The target is a nucleotidyltransferase family protein from an unclassified Flavobacterium.

Target sequence: MSSFGLSSNYITKINSVFHQYFNIDEVIIFGSRAKGNYRDNSDIDLAIKGKLIDLSTLQQIENKLEELYIPNFIDLIIFDKIENPHLVNHINRVGKQFYKKGKSY

Starting nanobody sequence: QVQLVESGGGLVQAGGSLRLSCAASGRTDSIHIMGWFRQAPGKERDIVAAILPSSGSTYYADSVKGRFTISRDNAKNTVYLQMNSLKPEDTAVYYCNAANNVLDFGTEGSSWGQGTQVTVSS

Co-folded model of the target and the binder:
Amino acid sequence: MSSFGLSSNYITKINSVFHQYFNIDEVIIFGSRAKGNYRDNSDIDLAIKGKLIDLSTLQQIENKLEELYIPNFIDLIIFDKIENPHLVNHINRVGKQFYKKGKSY
Amino acid sequence: QVQLVESGGGLVQAGGSLRLSCAASGRTDSIHIMGWFRQAPGKERDIVAAILPSSGSTYYADSVKGRFTISRDNAKNTVYLQMNSLKPEDTAVYYCNAANNVLDFGTEGSSWGQGTQVTVSS
Repeated sequence: MSSFGLSSNYITKINSVFHQYFNIDEVIIFGSRAKGNYRDNSDIDLAIKGKLIDLSTLQQIENKLEELYIPNFIDLIIFDKIENPHLVNHINRVGKQFYKKGKSY
Repeated sequence: QVQLVESGGGLVQAGGSLRLSCAASGRTDSIHIMGWFRQAPGKERDIVAAILPSSGSTYYADSVKGRFTISRDNAKNTVYLQMNSLKPEDTAVYYCNAANNVLDFGTEGSSWGQGTQVTVSS
């Protein structure tokens, strides 16, 4: 089973990283994979919603995701720190839930 | 090598208030996150509240939002938990925790106090 053009195995691996952080409430996938116009090598664009996610925490998450050796580039942003209102609007309009705290994966 | 000492626990009637303190000593300059967990009899330890000492940013479990407030005094390396509108279900041993990063918070990689009992009678 796959979603967003990604294997369920990749999705499970990525979400296992997010699950380790008590302070990640939700992760939203956006961009081409949320819209459905992706290519196989398209980036995985993810916006993190949560509390206490500062730069050092984001860097730690990025490092753990790199250790998964998934071939696609995973682009992480912190939703509440987005300064570009067009990006916020895009995520609100086309974004889809990728991870939710408390949900089985 | 961080030592944490909690104080302020006790017995209180429902609707009452308590203020917990947690003083850190030792290698406190590496602390990134501090906070409180609680454990009721027969239950797992659950997070209650957390704070990043550098920025003052806070986190609260849903069960305590609006009733509990975490705060800090960086000069004393101390965090406080003001607990208002206490309910019998808040009865637990409250543990202070400090960690060098968010991932270690509440885990074996962090520092724990010995705990302070809070009992809320109906």

All structures and binding outcomes here are computed predictions, not laboratory measurements.

## Round 1

Problem: The starting nanobody is the first baseline. In its CDR2, Ser57 grazes target Leu52, and Thr58 grazes target Lys51 and Leu52. What happens with asparagine in place of Ser57 and alanine in place of Thr58?

Solution: The predicted effect is neutral, and the baseline stays. Both new residues only brush target Leu52, probably too lightly to matter.

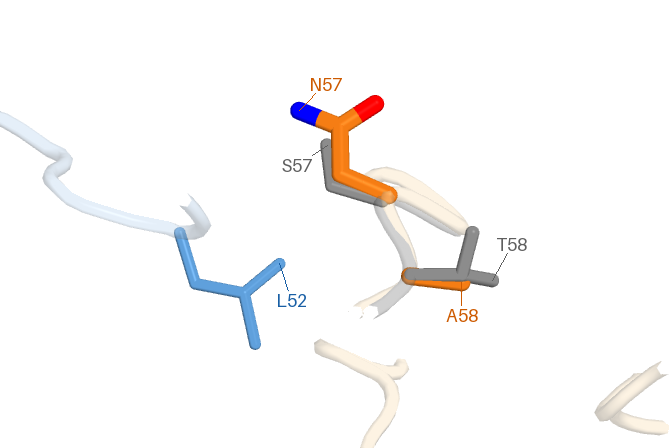
Binder Asn57 and Ala58 near target Leu52, with old side chains in gray, new ones in orange and target residues in blue. The close-ups each come from a single predicted structure, whose polar contacts are dashed; the description keeps to bonds found in a majority of the models.

## Round 2

Problem: Binder Ala50 skims target Leu52, while Phe105 in CDR3 rests against target Phe22. How does the design fare with phenylalanine in place of Ala50 and valine in place of Phe105?

Solution: It scores below the baseline. Phe50 gains no partner, and Val105 still meets target Phe22. Valine may cover that ring less well, though either mutation could be responsible.

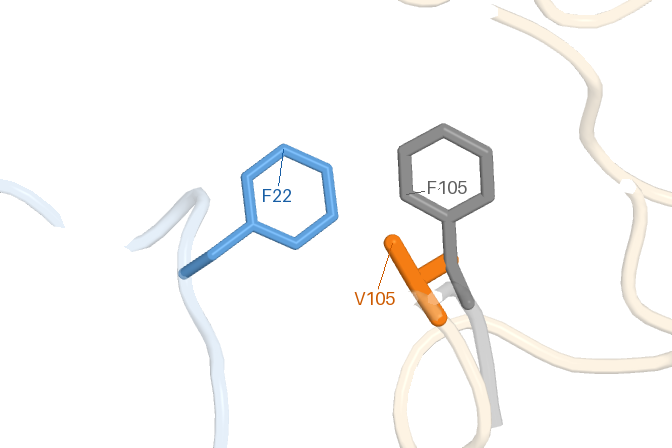
Valine in place of binder Phe105, with target Phe22.

## Round 3

Problem: In CDR3, Leu103 lies against target Gln20, Tyr21, Gln60 and Lys64, while Asp104 has no consistent partner. What follows from alanine in place of Leu103 and serine in place of Asp104?

Solution: The pair is computed to be unfavorable. Ala103 reaches only target Tyr21, and binder Lys65 now sits near the similarly charged target Lys51. Losing leucine's broad contact is the likeliest cause.

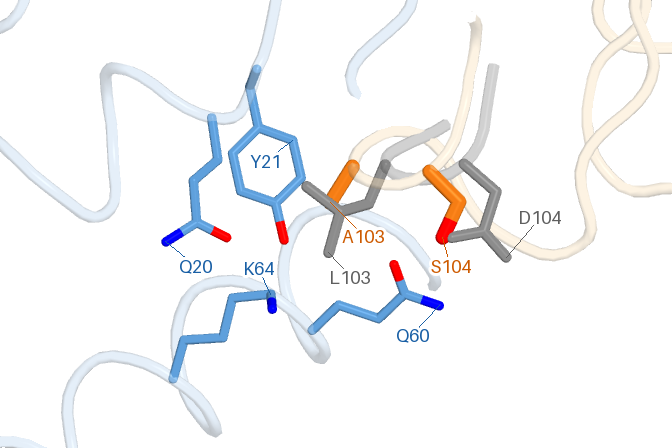
Binder Ala103 and Ser104, with target Gln20, Tyr21, Gln60 and Lys64.

## Round 4

Problem: Asn100 in CDR3 makes no lasting contact with the target. What does serine in its place do?

Solution: The mutation is predicted to be tolerated, with no real change, and is not kept. Ser100 also stays off the target. Binder Asn101 gains packing and a hydrogen bond with target Gln60, without evident benefit.

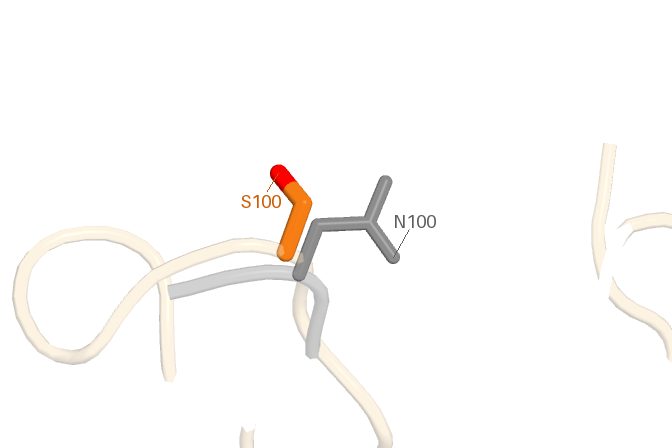
Serine in place of binder Asn100, with no target residue close enough to draw.

## Round 5

Problem: His32 in CDR1 hydrogen-bonds to target Asp54, and Val102 in CDR3 touches target Phe22 and Thr57. What about tyrosine in place of His32 and leucine in place of Val102?

Solution: The result is a large predicted loss. Tyr32 keeps the bond, Leu102 adds target Tyr21, and binder Tyr59 bonds to target Lys101, while binder Leu103 loses its packing against target Gln60. These contacts do not explain so steep a drop.

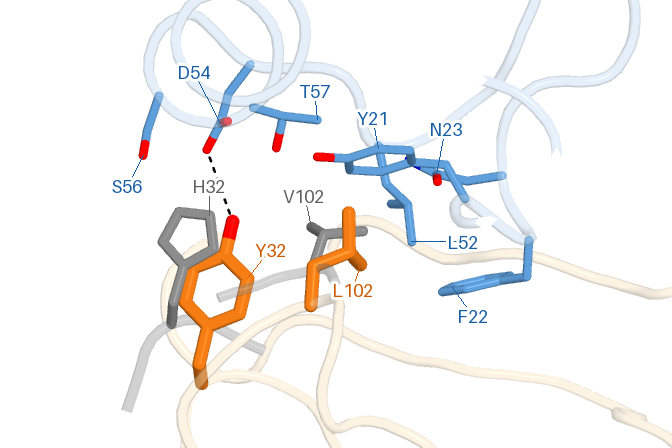
Binder Leu102 and Tyr32, with target residues including Tyr21, Phe22, Asp54 and Thr57.

## Round 6

Problem: Binder Phe105 leans on target Phe22. What is the effect of glutamate in its place?

Solution: The predicted effect is negative. Glu105 has no stable partner, and the nanobody shifts: its His32 trades target Asp54 for Tyr21 and Gln60, and its Tyr59 and Val102 leave target Phe22. A charged group seems a poor substitute for a ring beside this hydrophobic residue.

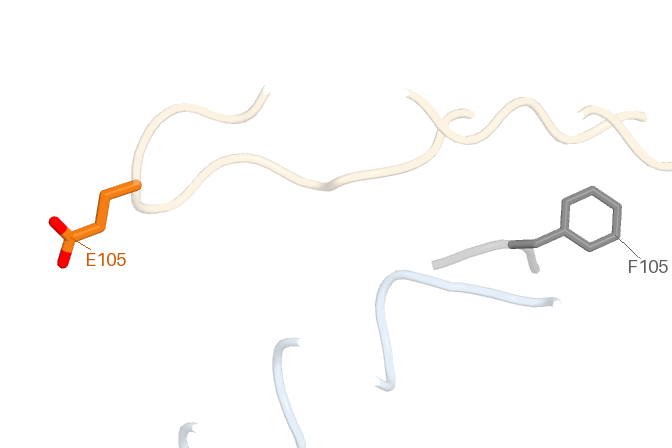
Glutamate in place of binder Phe105, with the old binder laid onto the new pose and no target residue close enough to draw.

## Round 7

Problem: Binder Thr58 brushes target Lys51 and Leu52, and binder Val102 meets target Phe22 and Thr57. What comes of lysine in place of Thr58 and glutamate in place of Val102?

Solution: The pair is predicted to be severely damaging, and no reliable binding arrangement emerges. Burying glutamate beside target Phe22 is probably costly, and the new lysine may repel target Lys51.

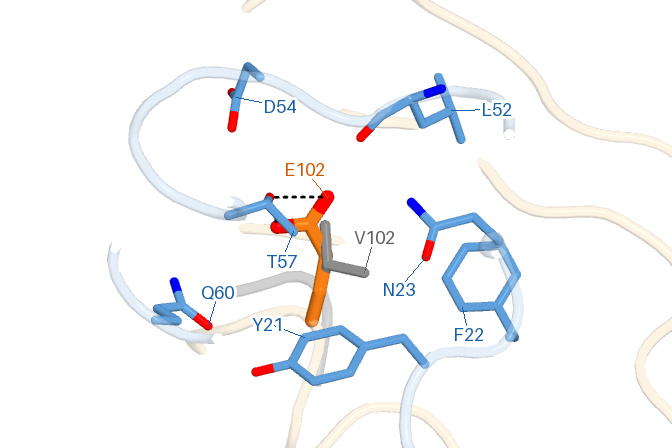
Glutamate in place of binder Val102, with target residues including Phe22 and Thr57.

## Round 8

Problem: Binder Ser57 grazes target Leu52, while binder Leu103 spans target Gln20, Tyr21, Gln60 and Lys64. How do tryptophan in place of Ser57 and glutamine in place of Leu103 fare?

Solution: The variant scores far below the baseline, and its placement is uncertain. Glutamine may weaken a hydrophobic contact, or tryptophan may crowd the interface edge.

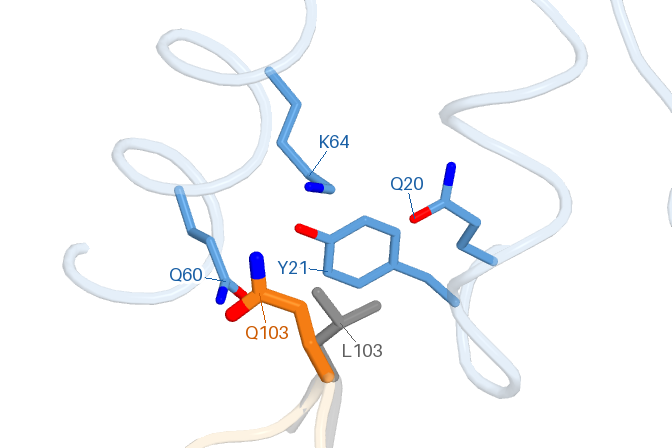
Glutamine in place of binder Leu103, laid onto the earlier pose, with target Gln20, Tyr21, Gln60 and Lys64.

## Round 9

Problem: Binder Val102 sits against target Phe22 and Thr57. What does the similarly shaped threonine do in its place?

Solution: It brings a predicted loss. Thr102 keeps both contacts and hydrogen-bonds to target Thr57, while binder Asn101 bonds to target Gln60. Stripping water from the hydroxyl may cost more than these bonds return.

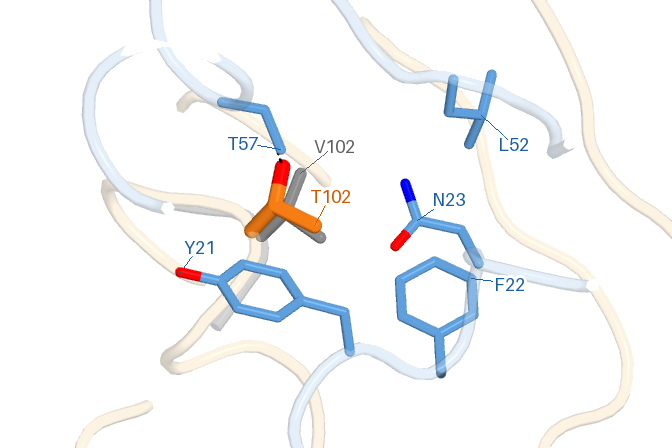
Threonine in place of binder Val102, with target Tyr21, Phe22, Asn23, Leu52 and Thr57.

## Round 10

Problem: Binder His32 bonds to target Asp54, and binder Phe105 touches target Phe22. What happens with arginine in place of His32 and valine in place of Phe105?

Solution: The predicted effect is strongly negative, with no dependable model of the complex. Although arginine's charge complements aspartate, its length may not fit, and valine offers less surface than phenylalanine.

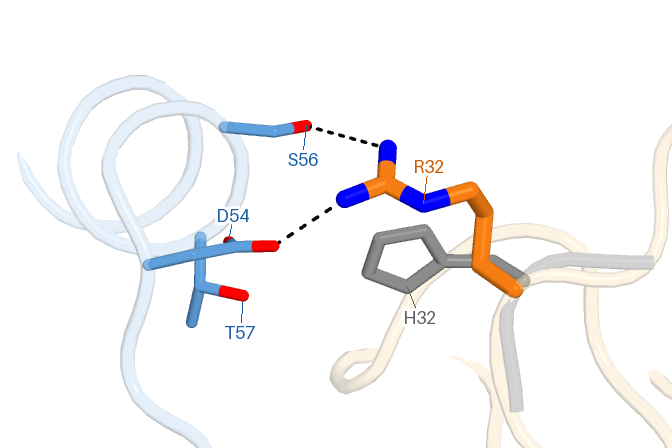
Arginine in place of binder His32, with target Asp54, Ser56 and Thr57.

## Round 11

Problem: The binder's Leu52, in CDR2, contacts the target's Leu52 and Asp54. What follows from tryptophan in its place?

Solution: This is computed to be highly unfavorable. The nanobody cannot be placed with confidence, which suggests too little room for a double ring here.

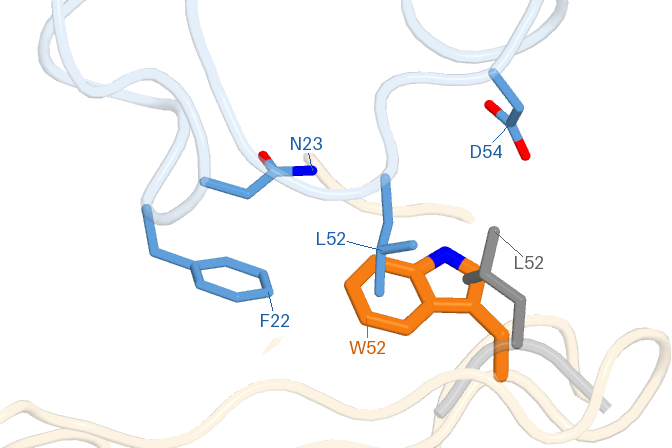
Tryptophan in place of binder Leu52, with target Phe22, Asn23, Leu52 and Asp54.

## Round 12

Problem: Binder His32 pairs with target Asp54, and binder Val102 with target Phe22 and Thr57. What about serine in place of His32 and asparagine in place of Val102?

Solution: A large predicted loss follows, leaving the contacts unresolved. Serine may be too short to bond, and asparagine too polar for its surroundings.

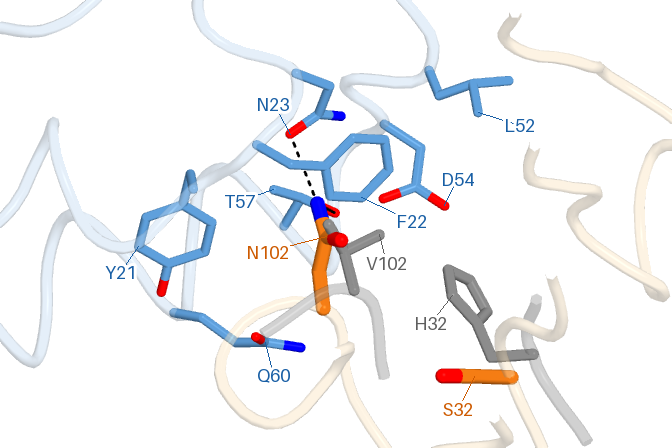
Binder Asn102 and Ser32, with target residues including Phe22, Asp54 and Thr57.

## Round 13

Problem: Ile33 in CDR1 presses against target Phe22. How does tyrosine fare in its place?

Solution: It scores far below the baseline, which is still the starting nanobody. No trustworthy pose results, perhaps because the larger ring crowds the side chains gathered around target Phe22.

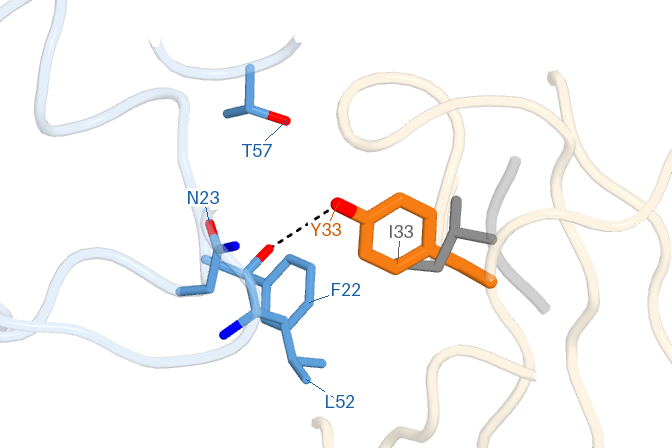
Tyrosine in place of binder Ile33, with target Phe22, Asn23, Leu52 and Thr57.

## Round 14

Problem: Tyr59 in CDR2 covers target Phe22, Lys51 and Leu52, and binder Val102 touches target Phe22 and Thr57. What comes of phenylalanine in place of Tyr59 and methionine in place of Val102?

Solution: The pair is computed to be favorable and becomes the baseline. Phe59 keeps the same partners, while Met102 adds target Tyr21, Asn23 and Leu52. Binder His32 moves its hydrogen bond from target Asp54 to Thr57, and binder Asn101 packs against and bonds to target Gln60. Flexible, unbranched methionine may fill space that branched side chains cannot, but neither mutation is tested alone.

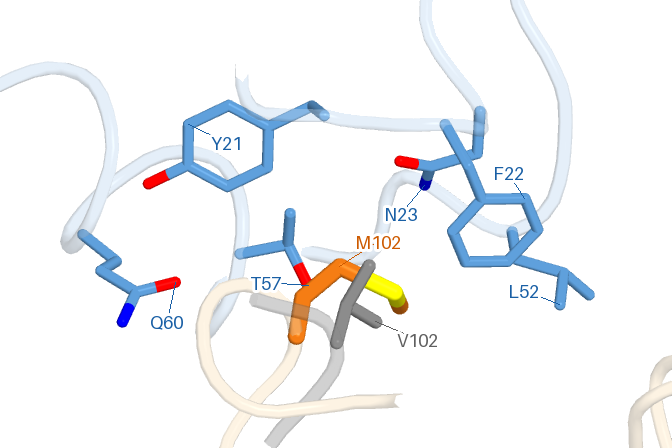
Methionine in place of binder Val102, with target Tyr21, Phe22, Asn23, Leu52, Thr57 and Gln60.

## Round 15

Problem: Binder Phe59 lies across target Phe22, Lys51 and Leu52. What does tryptophan do in its place?

Solution: It gives a predicted gain and joins Met102 in the baseline. Trp59 has the same partners, so its broader ring probably covers them more fully, including the hydrocarbon stem of the lysine.

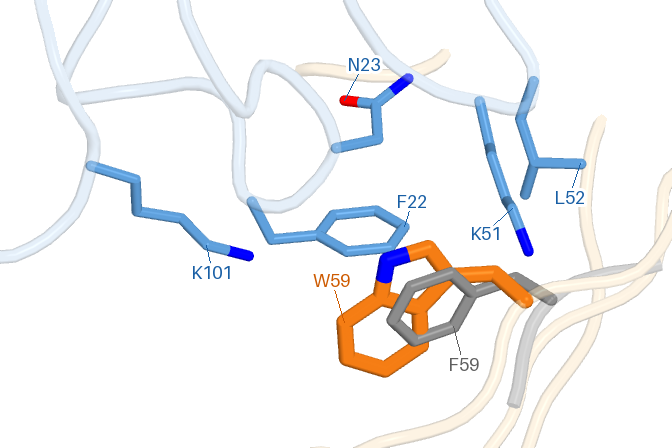
Tryptophan in place of binder Phe59, with target Phe22, Asn23, Lys51, Leu52 and Lys101.

## Round 16

Problem: Binder His32 now bonds to target Thr57, and binder Phe105 still meets target Phe22. What happens with leucine in place of His32 and isoleucine in place of Phe105?

Solution: The pair is predicted to be very damaging. Ile105 retains its partner, but Leu32 only skims target Asp54. Target Gln60 loses its contacts with binder Asn101 and its hydrogen bond to the backbone of binder Leu103. Leucine's lack of a polar group may contribute, as may the missing ring at position 105.

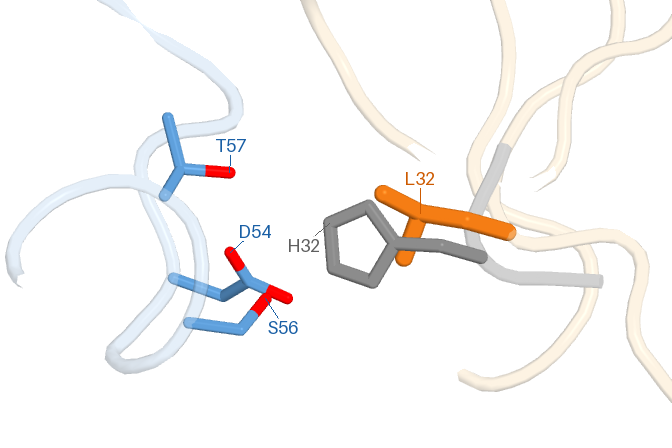
Leucine in place of binder His32, with target Asp54, Ser56 and Thr57.

## Round 17

Problem: Binder His32 bonds to target Thr57, and binder Trp59 covers target Phe22, Lys51 and Leu52. What is the effect of tyrosine in place of each?

Solution: The variant scores below the baseline. Tyr32 bonds to target Asp54 and Thr57 and rests against the former, Tyr59 keeps tryptophan's partners, and binder Leu103 loses its packing against target Gln60. That loss also accompanies Tyr32 in round 5, hinting that it disturbs CDR3, though the smaller ring at position 59 may matter too.

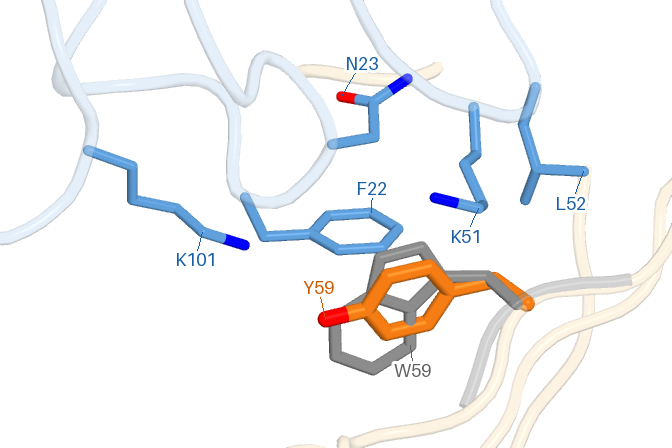
Tyrosine in place of binder Trp59, with target Phe22, Asn23, Lys51, Leu52 and Lys101.

## What the predictions favor

The best design comes from round 15, with tryptophan in place of Tyr59 and methionine in place of Val102. It scores far above the start, and its interface is predicted with confidence.

Final sequence: QVQLVESGGGLVQAGGSLRLSCAASGRTDSIHIMGWFRQAPGKERDIVAAILPSSGSTWYADSVKGRFTISRDNAKNTVYLQMNSLKPEDTAVYYCNAANNMLDFGTEGSSWGQGTQVTVSS

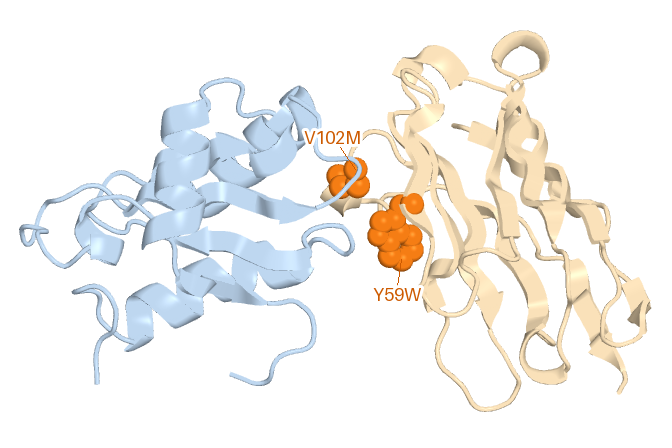
The final complex, with the target in pale blue, the binder in pale orange and its Trp59 and Met102 side chains as orange spheres.

The predictions favor a hydrophobic enclosure around target Phe22, built from binder Ile33, Ile47, Trp59, Met102 and Phe105. A broad aromatic suits binder position 59, and a flexible nonpolar chain appears to suit 102. No variant replacing binder Phe105, Leu103 or His32 matches its baseline, although most carry a second mutation. In the best design, Leu103 spans target Gln20, Tyr21, Gln60 and Lys64, while hydrogen bonds link binder His32 to target Thr57, and binder Asn101 and the Leu103 backbone to target Gln60.

The predictions disfavor bulky rings in place of binder Ile33 and Leu52, and polar or charged side chains at binder positions 102, 105 and probably 103. Near target Phe22, they favor a close nonpolar fit over an extra hydrogen bond.